The target was a bacterial NIPSNAP domain-containing protein. Its site spanned helices and neighbouring strands, mixing hydrophobic side chains with several acidic ones.

Target sequence: MKAKVVEKVKFAPGKWKEAGALMKNFMEMAQKQGFPPVKIYGFISGGDVVQTLNFVTDWDSLGNMETVMDKMFSDPRMLEMMEKWSNVVESHEVSILKELSPEELGM

Starting nanobody: QVQLQESGGGLVQPGGSLRLSCAASGTISRFFLVGWYRQAPGKERELVASIARRGSTKYAESVEGRFTISRDNVKNTLYLQMNSLKPEDTAMYYCRDLYTHSWGQGTQVTVSS

The predicted pose of the binder on its target:
């Protein structure tokens, strides 16, 4: 089953430089661990436009996603990086979505 | 958002043992990295132990050899077995999902004669 992971992150005011450095480190680690391309979206409008980004990855299967994520979160540096991340974000929400067909919805 | 609820704290004598539990709402199979933190009065919250979903663990030096972190993915529960407890282990203990930055409410552990 294909999966779309959407990570909505709201950043703390005044923390952009530190957040940027951490994001660079996360992206480098993700590339080495076999993540699919990470797409980054900002809001043009809507209730969450202030200091909020969406990081989107598309996975061929939940199993592959879990395998790759397990490798990334087993990296010895991950604990410290997540500690630093918590200081620069107000929230970090993770949604795992599957695409539904009209037939699955009775259409 | 994941909801986390700690239990198992209490008053215990030095040298005693306690087992903390953290129940998670939803599916714990998405908990790629989870851990226990503690905060003593007047001190900063500190990491006690962490466990990755594949089982690798990390402990604070002050608790290594005495505390054991484990997880049960079927019951959606994280555990901390605390042995050989010392007065300096007295703190509020919190479980945390490090991926989503979610915290539990805490459970008090008090070690005193």
């Amino acid at each position: 089953m294909k999966a779309k992971v959407v990570e909505k992150v709201k950043f703390a005011p005044g923390k952009w430089k530190e957040a940027g450095a951490l994001m660079k480190n996360f992206m480098e680690m993700a590339q080495k661990q076999g993540f699919p391309p990470v797409k980054i979206y900002g809001f043009i409008s809507g209730g969450d436009v202030v200091q909020t980004l969406n990081f989107v990855t598309d996975w061929d299967s939940l199993g592959n996603m879990e395998t790759v994520m397990d490798k990334m979160f087993s990296d010895p540096r991950m604990l410290e990086m997540m500690e630093k991340w918590s200081n620069v974000v107000e929230s970090h929400e993770v949604s795992i979505l599957k695409e539904l067909s009209p037939e699955e919805l009775g259409m | 958002q994941v909801q986390l609820q700690e239990s198992g704290g209490g008053l215990v004598q030095p040298g005693g043992s306690l087992r903390l539990s953290c129940a998670a709402s939803g599916t714990i199979s998405r908990f790629f990295l989870v851990g226990w933190y503690r905060q003593a009065p007047g001190k900063e919250r500190e990491l006690v132990a962490s466990i990755a979903r594949r089982g690798s663990t990390k402990y604070a030096e002050s608790v290594e050899g005495r505390f054991t972190i484990s997880r049960d993915n079927v019951k959606n529960t994280l555990y901390l077995q605390m042995n050989s407890l010392k007065p300096e282990d007295t703190a509020m203990y919190y479980c945390r999902d490090l991926y989503t930055h979610s915290w539990g409410q805490g459970t008090q552990v008090t070690v005193s004669s």

All structures and outcomes here were predicted by computation, and none was measured. Numbering runs sequentially along each chain, and mutations always refer to the nanobody.

## Variant 1: R53A, R54K, T100G

In CDR2, Arg53 had formed salt bridges with target Glu66 and Asp70, and Arg54 with Asp70. Thr100 in CDR3 had rested on target Val94. The modelled interaction got weaker. Ala53 and Lys54 made hydrogen bonds but no salt bridges, and Gly100 hardly reached the target. Lost charge pairing was a plausible cause, though no mutation was isolated.

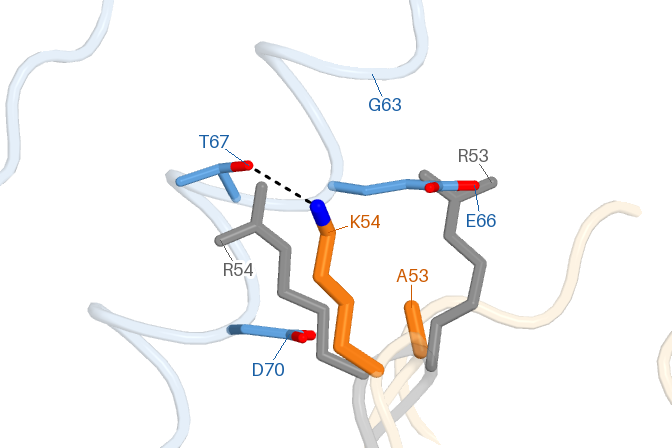
R54K and R53A near target Glu66, Thr67 and Asp70, with the old binder overlaid on the new pose, old side chains gray, new ones orange and target residues blue. Only one of the repeated predictions is pictured each time, with dashes for its possible hydrogen bonds; the text counts only contacts that most of the models share.

## Variant 2: R54M

Arg54, which paired with target Asp70, was replaced alone. Predicted binding was essentially unchanged, and the starting design remained the current lead. Met54 still lay against Asp70, suggesting that this salt bridge was dispensable.

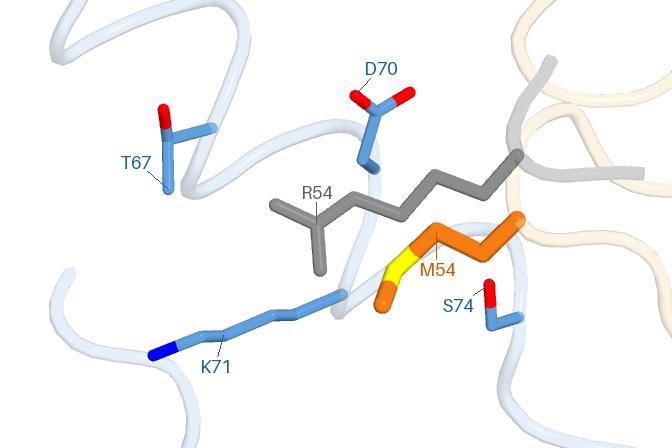
R54M beside target Thr67, Asp70 and Lys71.

## Variant 3: F32L, R54Y, S56T, T100S

Phe32 in CDR1 had covered target Glu66, Met69, Asp70 and Phe73. Arg54 had paired with target Asp70, Ser56 had grazed Ser74, and Thr100 had touched Val94. This was a far poorer predicted binder, with no reliable placement on the target. Losing the Phe32 ring may have mattered, but the four effects could not be separated.

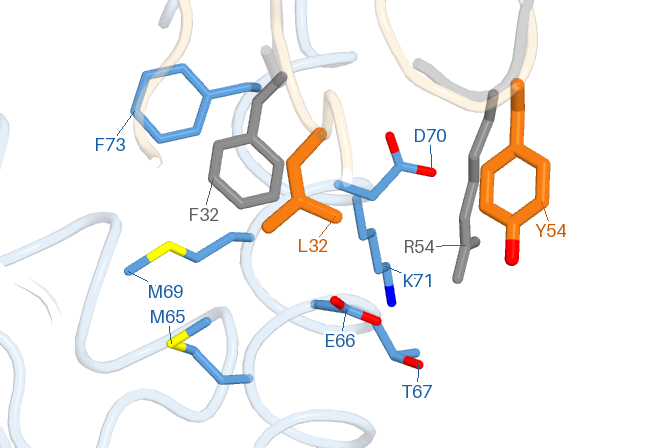
F32L and R54Y near target Glu66, Met69, Asp70 and Phe73.

## Variant 4: Y99L

Tyr99 in CDR3 had hydrogen-bonded to target Glu7 and nestled against Met69, Phe73 and Val94. The mutation was predicted to destabilize the complex greatly, and no dependable binding arrangement emerged. Leucine is hydrophobic but lacks the ring and hydroxyl that probably let tyrosine engage helix and strands together.

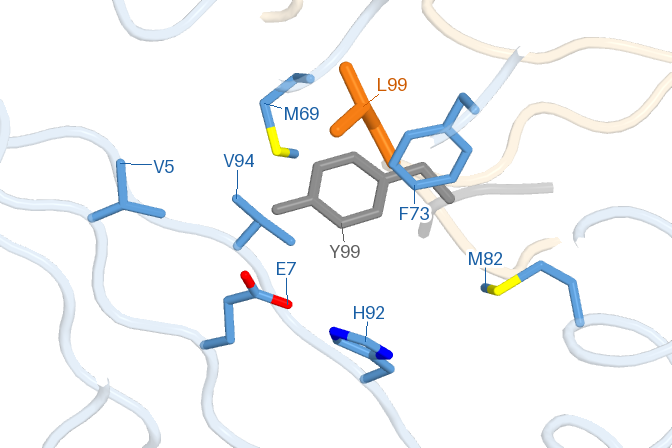
Y99L overlaid on the earlier pose, among target Glu7, Met69, Phe73 and Val94.

## Variant 5: S29R, R30L, R54V, K58Q

In CDR1, Ser29 had lacked a steady partner, while Arg30 had paired with target Glu66. In CDR2, Arg54 had paired with target Asp70 and Lys58 had touched Leu79. The modelled interaction got stronger, and this variant became the current lead.

Arg29 took over the Glu66 salt bridge and also met target Leu62, while Leu30 reached target Val94 and Ile96. Val54 and Gln58 stayed against Asp70 and Leu79. The likeliest gain came from adding hydrophobic contact with the strand while keeping the Glu66 charge pair, although the CDR1 mutations were not tested separately.

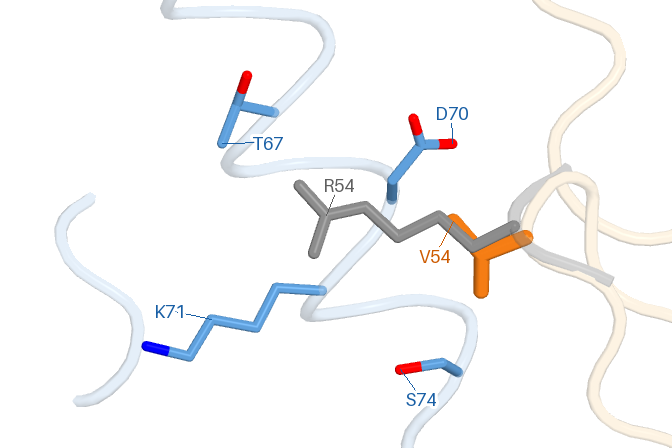
R54V beside target Thr67, Asp70 and Lys71.

## Variant 6: R29T, L33Y, R53E

Arg29 and Arg53 had both paired with target Glu66, and Arg53 also with Asp70. Leu33 in CDR1 had leaned on target Phe73. Predicted binding fell sharply, and the complex could not be modelled with confidence. Glutamate at position 53 would plausibly be repelled by the acidic helix, though losing Arg29 or enlarging residue 33 may also have hurt.

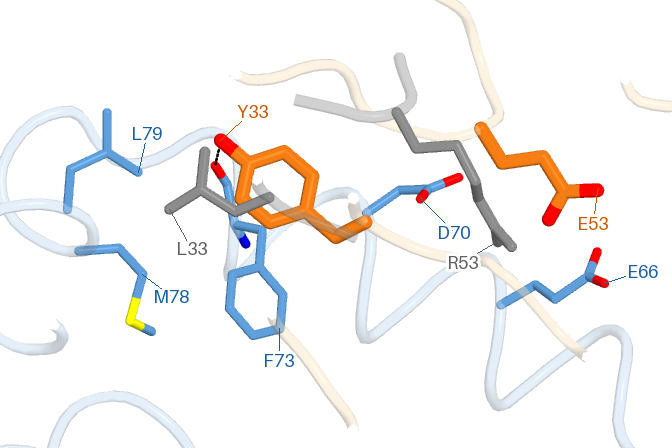
R53E and L33Y near target Glu66, Asp70, Phe73 and Leu79.

## Variant 7: S50Q, S56Y, Y99A, T100I

Ser50 in CDR2 had touched target Leu79, and Tyr99 had spanned target Glu7, Phe73 and their neighbours. Ser56 and Thr100 had made only glancing contacts. The result was a much poorer predicted binder with no trustworthy pose. Given Y99L, removing the tyrosine may have been enough to explain it.

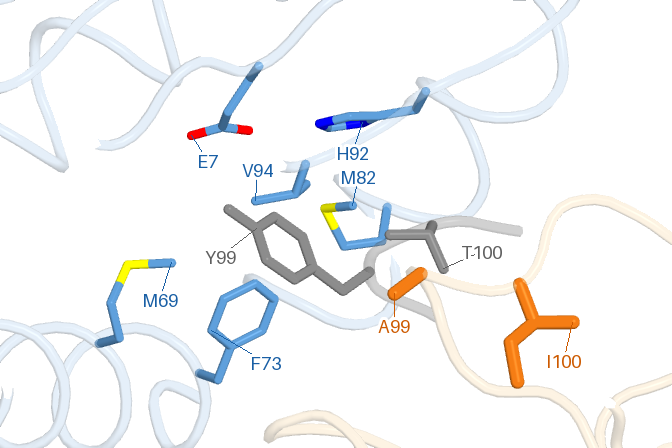
Y99A and T100I overlaid on the earlier pose, near target Glu7, Phe73, His92 and Val94.

## Variant 8: F32Y, S56V, H101G

Phe32 had lain along the target helix from Glu66 to Phe73, Ser56 had brushed target Ser74, and His101 in CDR3 had touched target Trp85 and Ser86. The modelled interaction held about level, so the current lead stayed. Tyr32 kept most of the helix contacts, Val56 remained marginal, and Gly101 had no steady partner. Position 32 apparently tolerated another aromatic ring.

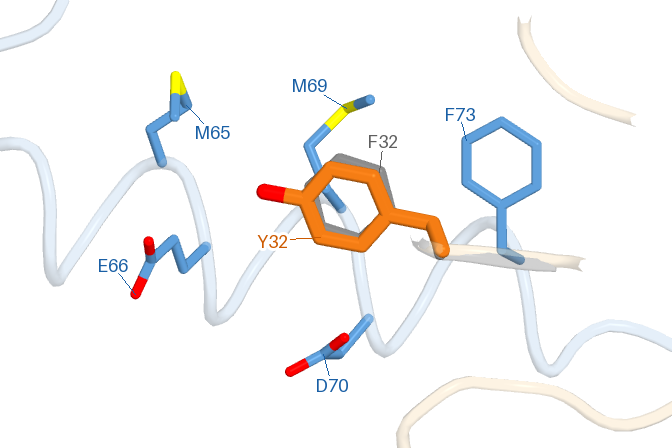
F32Y beside target Met69, Asp70 and Phe73.

## Variant 9: A52S

Ala52 in CDR2 had only skimmed target Phe73 and Ser74. Serine was predicted to destabilize the complex. It found no steady partner, and contacts elsewhere were lost, including Leu30 with target Val94 and Phe32 with target Asp70. An unpaired hydroxyl may have disturbed the fit.

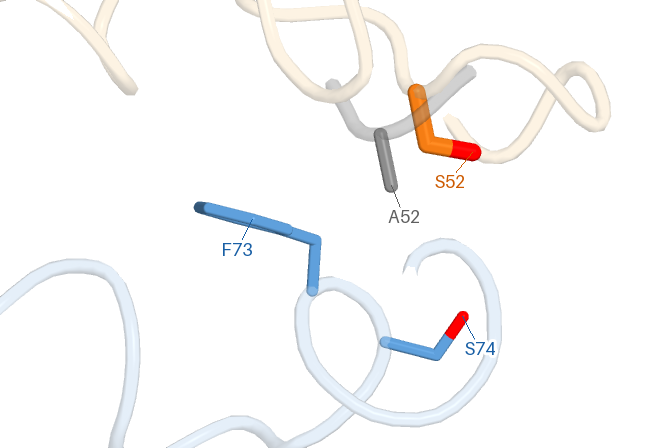
A52S beside target Phe73 and Ser74.

## Variant 10: L98M

Leu98 in CDR3 had sat against target Leu79. With methionine, the modelled interaction got weaker. Met98 met target Met82 instead, and although some contacts appeared elsewhere, framework Tyr37 lost its hydrogen bond to target Glu83 and Leu30 left target Val94. The longer, flexible chain may have shifted the interface unfavorably.

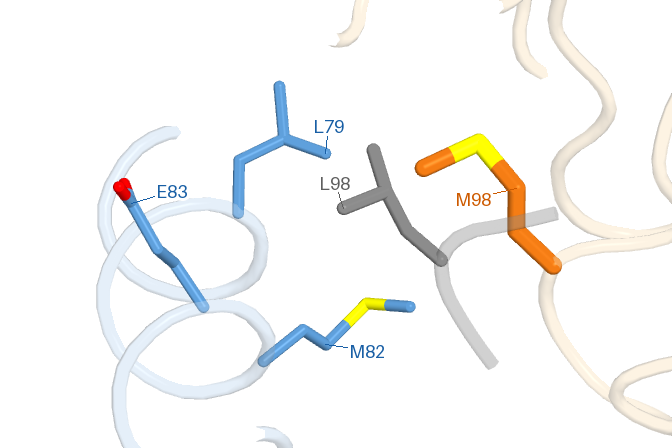
L98M near target Leu79, Met82 and Glu83.

## Variant 11: L30I, S50P, R96S

Leu30 had covered target Val94 and Ile96, and Ser50 had touched Leu79. Arg96 in CDR3 had formed a salt bridge with target Glu83 and a hydrogen bond with Ser86. Together, the mutations were predicted to destabilize the complex severely.

Ile30 left the strand for target Glu66, which lost its salt bridge with Arg29. Pro50 still met Leu79, but Ser96 had no steady contact. Losing strand packing and charge pairs together probably contributed.

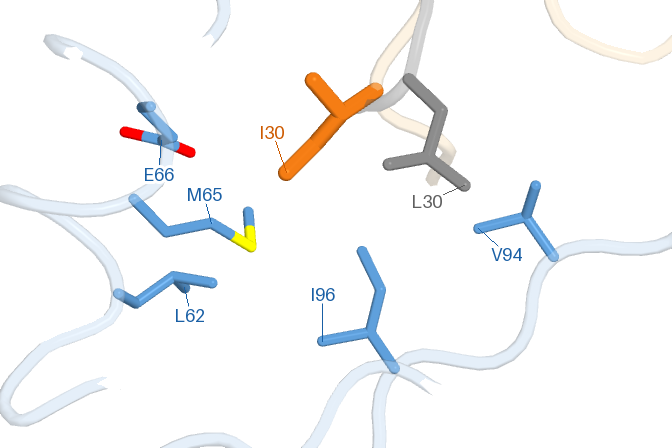
L30I among target Leu62, Glu66, Val94 and Ile96.

## Variant 12: Y99I

In the current lead, Tyr99 had contacted target Glu7, Met69, Phe73, His92 and Val94. Isoleucine made a far poorer predicted binder. It touched only Phe73, again suggesting that an aliphatic chain could not supply tyrosine's reach and hydrogen bond.

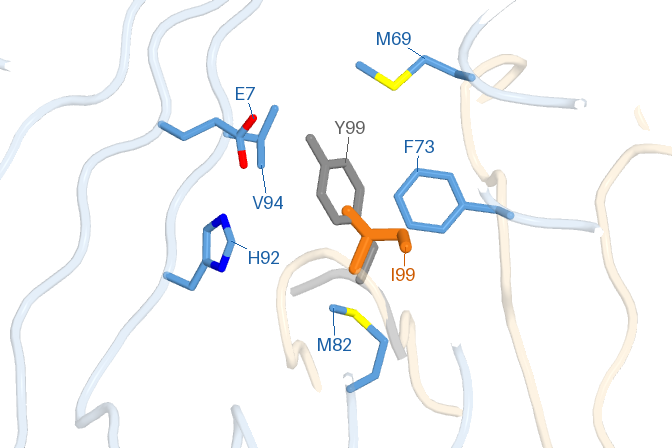
Y99I among target Glu7, Met69, Phe73 and Val94.

## Variant 13: H101L

His101 had rested on target Trp85 and Ser86. Leucine was predicted to stabilize the complex and was carried forward. It contacted target Met82, Ser86 and His92, so a nonpolar side chain may have suited this partly hydrophobic edge better.

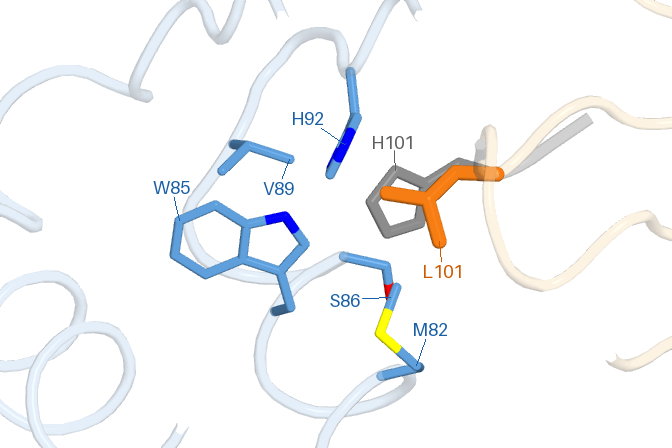
H101L near target Met82, Trp85, Ser86 and His92.

## Variant 14: S56V

Ser56 had no steady target contact in the current lead. Predicted binding scarcely moved, and the mutation was not kept. Val56 merely grazed target Ser74, consistent with a peripheral position.

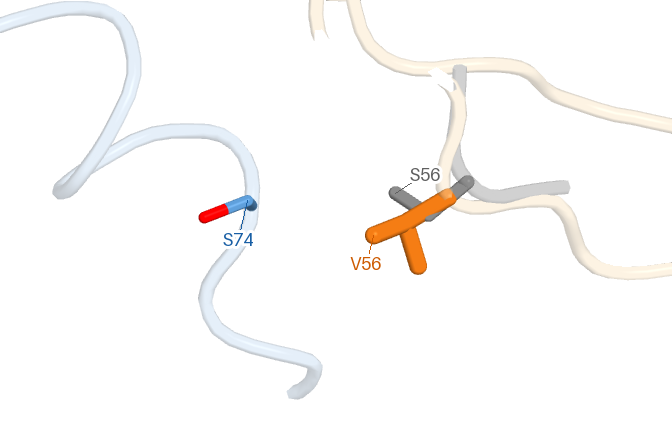
S56V beside target Ser74.

## Variant 15: F32R, L98Y, L101V

Phe32 had covered the target helix from Met65 to Phe73. Leu98 had touched target Leu79, and Leu101 target Met82, Ser86 and His92. The modelled interaction weakened.

Arg32 gained salt bridges with target Glu66 and Asp70, Tyr98 reached Leu79 and Met82, and Val101 met Ser86 and Val89. The new charge pairs apparently did not offset the altered packing, although the responsible mutation remained uncertain.

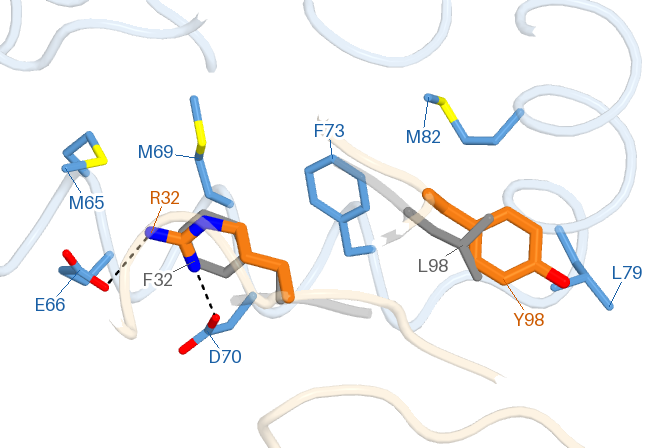
F32R and L98Y near target Glu66, Asp70, Phe73, Leu79 and Met82.

## Variant 16: I28T, F31L, A52S

Ile28 and Phe31 in CDR1 had no steady target contacts, and Ala52 had just brushed target Phe73. This was a better predicted binder and became the current lead.

Ser52 now hydrogen-bonded to target Ser74, while Arg53 gained packing against target Asp70 and Gln58 against Leu79. Thr28 and Leu31 still lacked partners. Because A52S alone had hurt an earlier lead, its effect probably depended on the surrounding sequence, in a way the contacts did not explain.

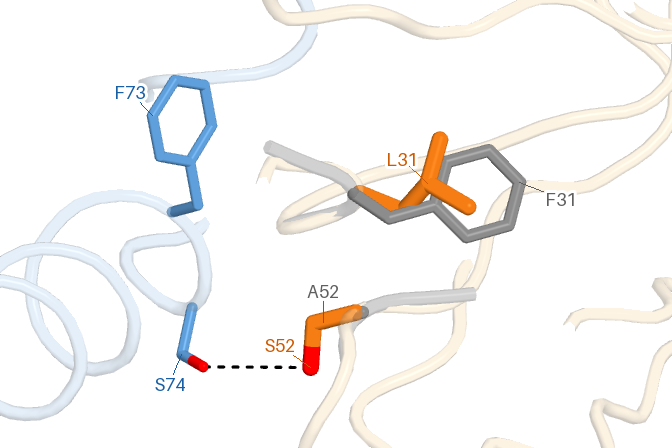
A52S and F31L, shown with target Phe73 and Ser74.

## Variant 17: V34L, S56V, L98F

Val34 in CDR1 had lacked a steady partner, Ser56 had skimmed target Ser74, and Leu98 had touched target Leu79. Predicted stability was about the same, leaving the current lead in place. Leu34 stayed out of contact, Val56 met Ser74, and Phe98 added target Met82. However, Ser50 and Gln58 lost target Leu79, so gains and losses may have cancelled.

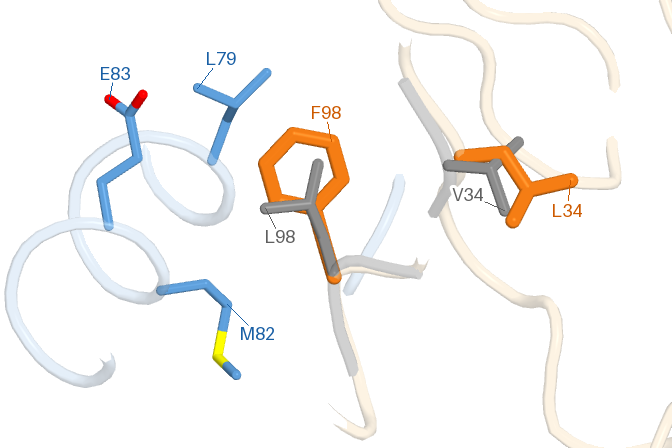
L98F and V34L, shown with target Leu79, Met82 and Glu83.

## What the predictions favored

Variant 16 was the best overall and a far better predicted binder than the start. It carried I28T, S29R, R30L, F31L, A52S, R54V, K58Q and H101L.

Final sequence: QVQLQESGGGLVQPGGSLRLSCAASGTTRLLFLVGWYRQAPGKERELVASISRVGSTQYAESVEGRFTISRDNVKNTLYLQMNSLKPEDTAMYYCRDLYTLSWGQGTQVTVSS

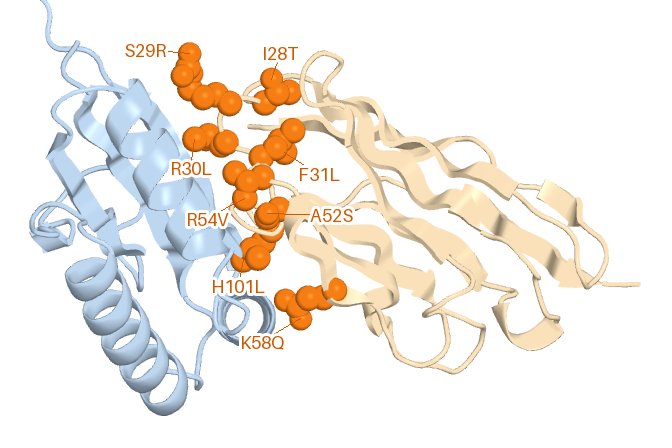
The final complex, with the target pale blue, the binder pale orange and side chains that differ from the start as orange spheres.

The predictions most clearly favored tyrosine at binder position 99, reaching target Glu7 across the hydrophobic patch around Met69 and Phe73. They also favored leucines at 98 and 101. Combined mutations pointed to an aromatic ring at 32, leucine at 30 against the target strand, arginines at 29 and 53 facing the acidic helix, and Arg96 near target Glu83 and Ser86.

Binder positions 54 and 56 were more forgiving, while serine at 52 was favored only in a design where it found a hydrogen-bond partner. The predictions argued against aliphatic replacements for Tyr99, negative charge facing target Glu66 and Asp70, and trading established packing for extra salt bridges.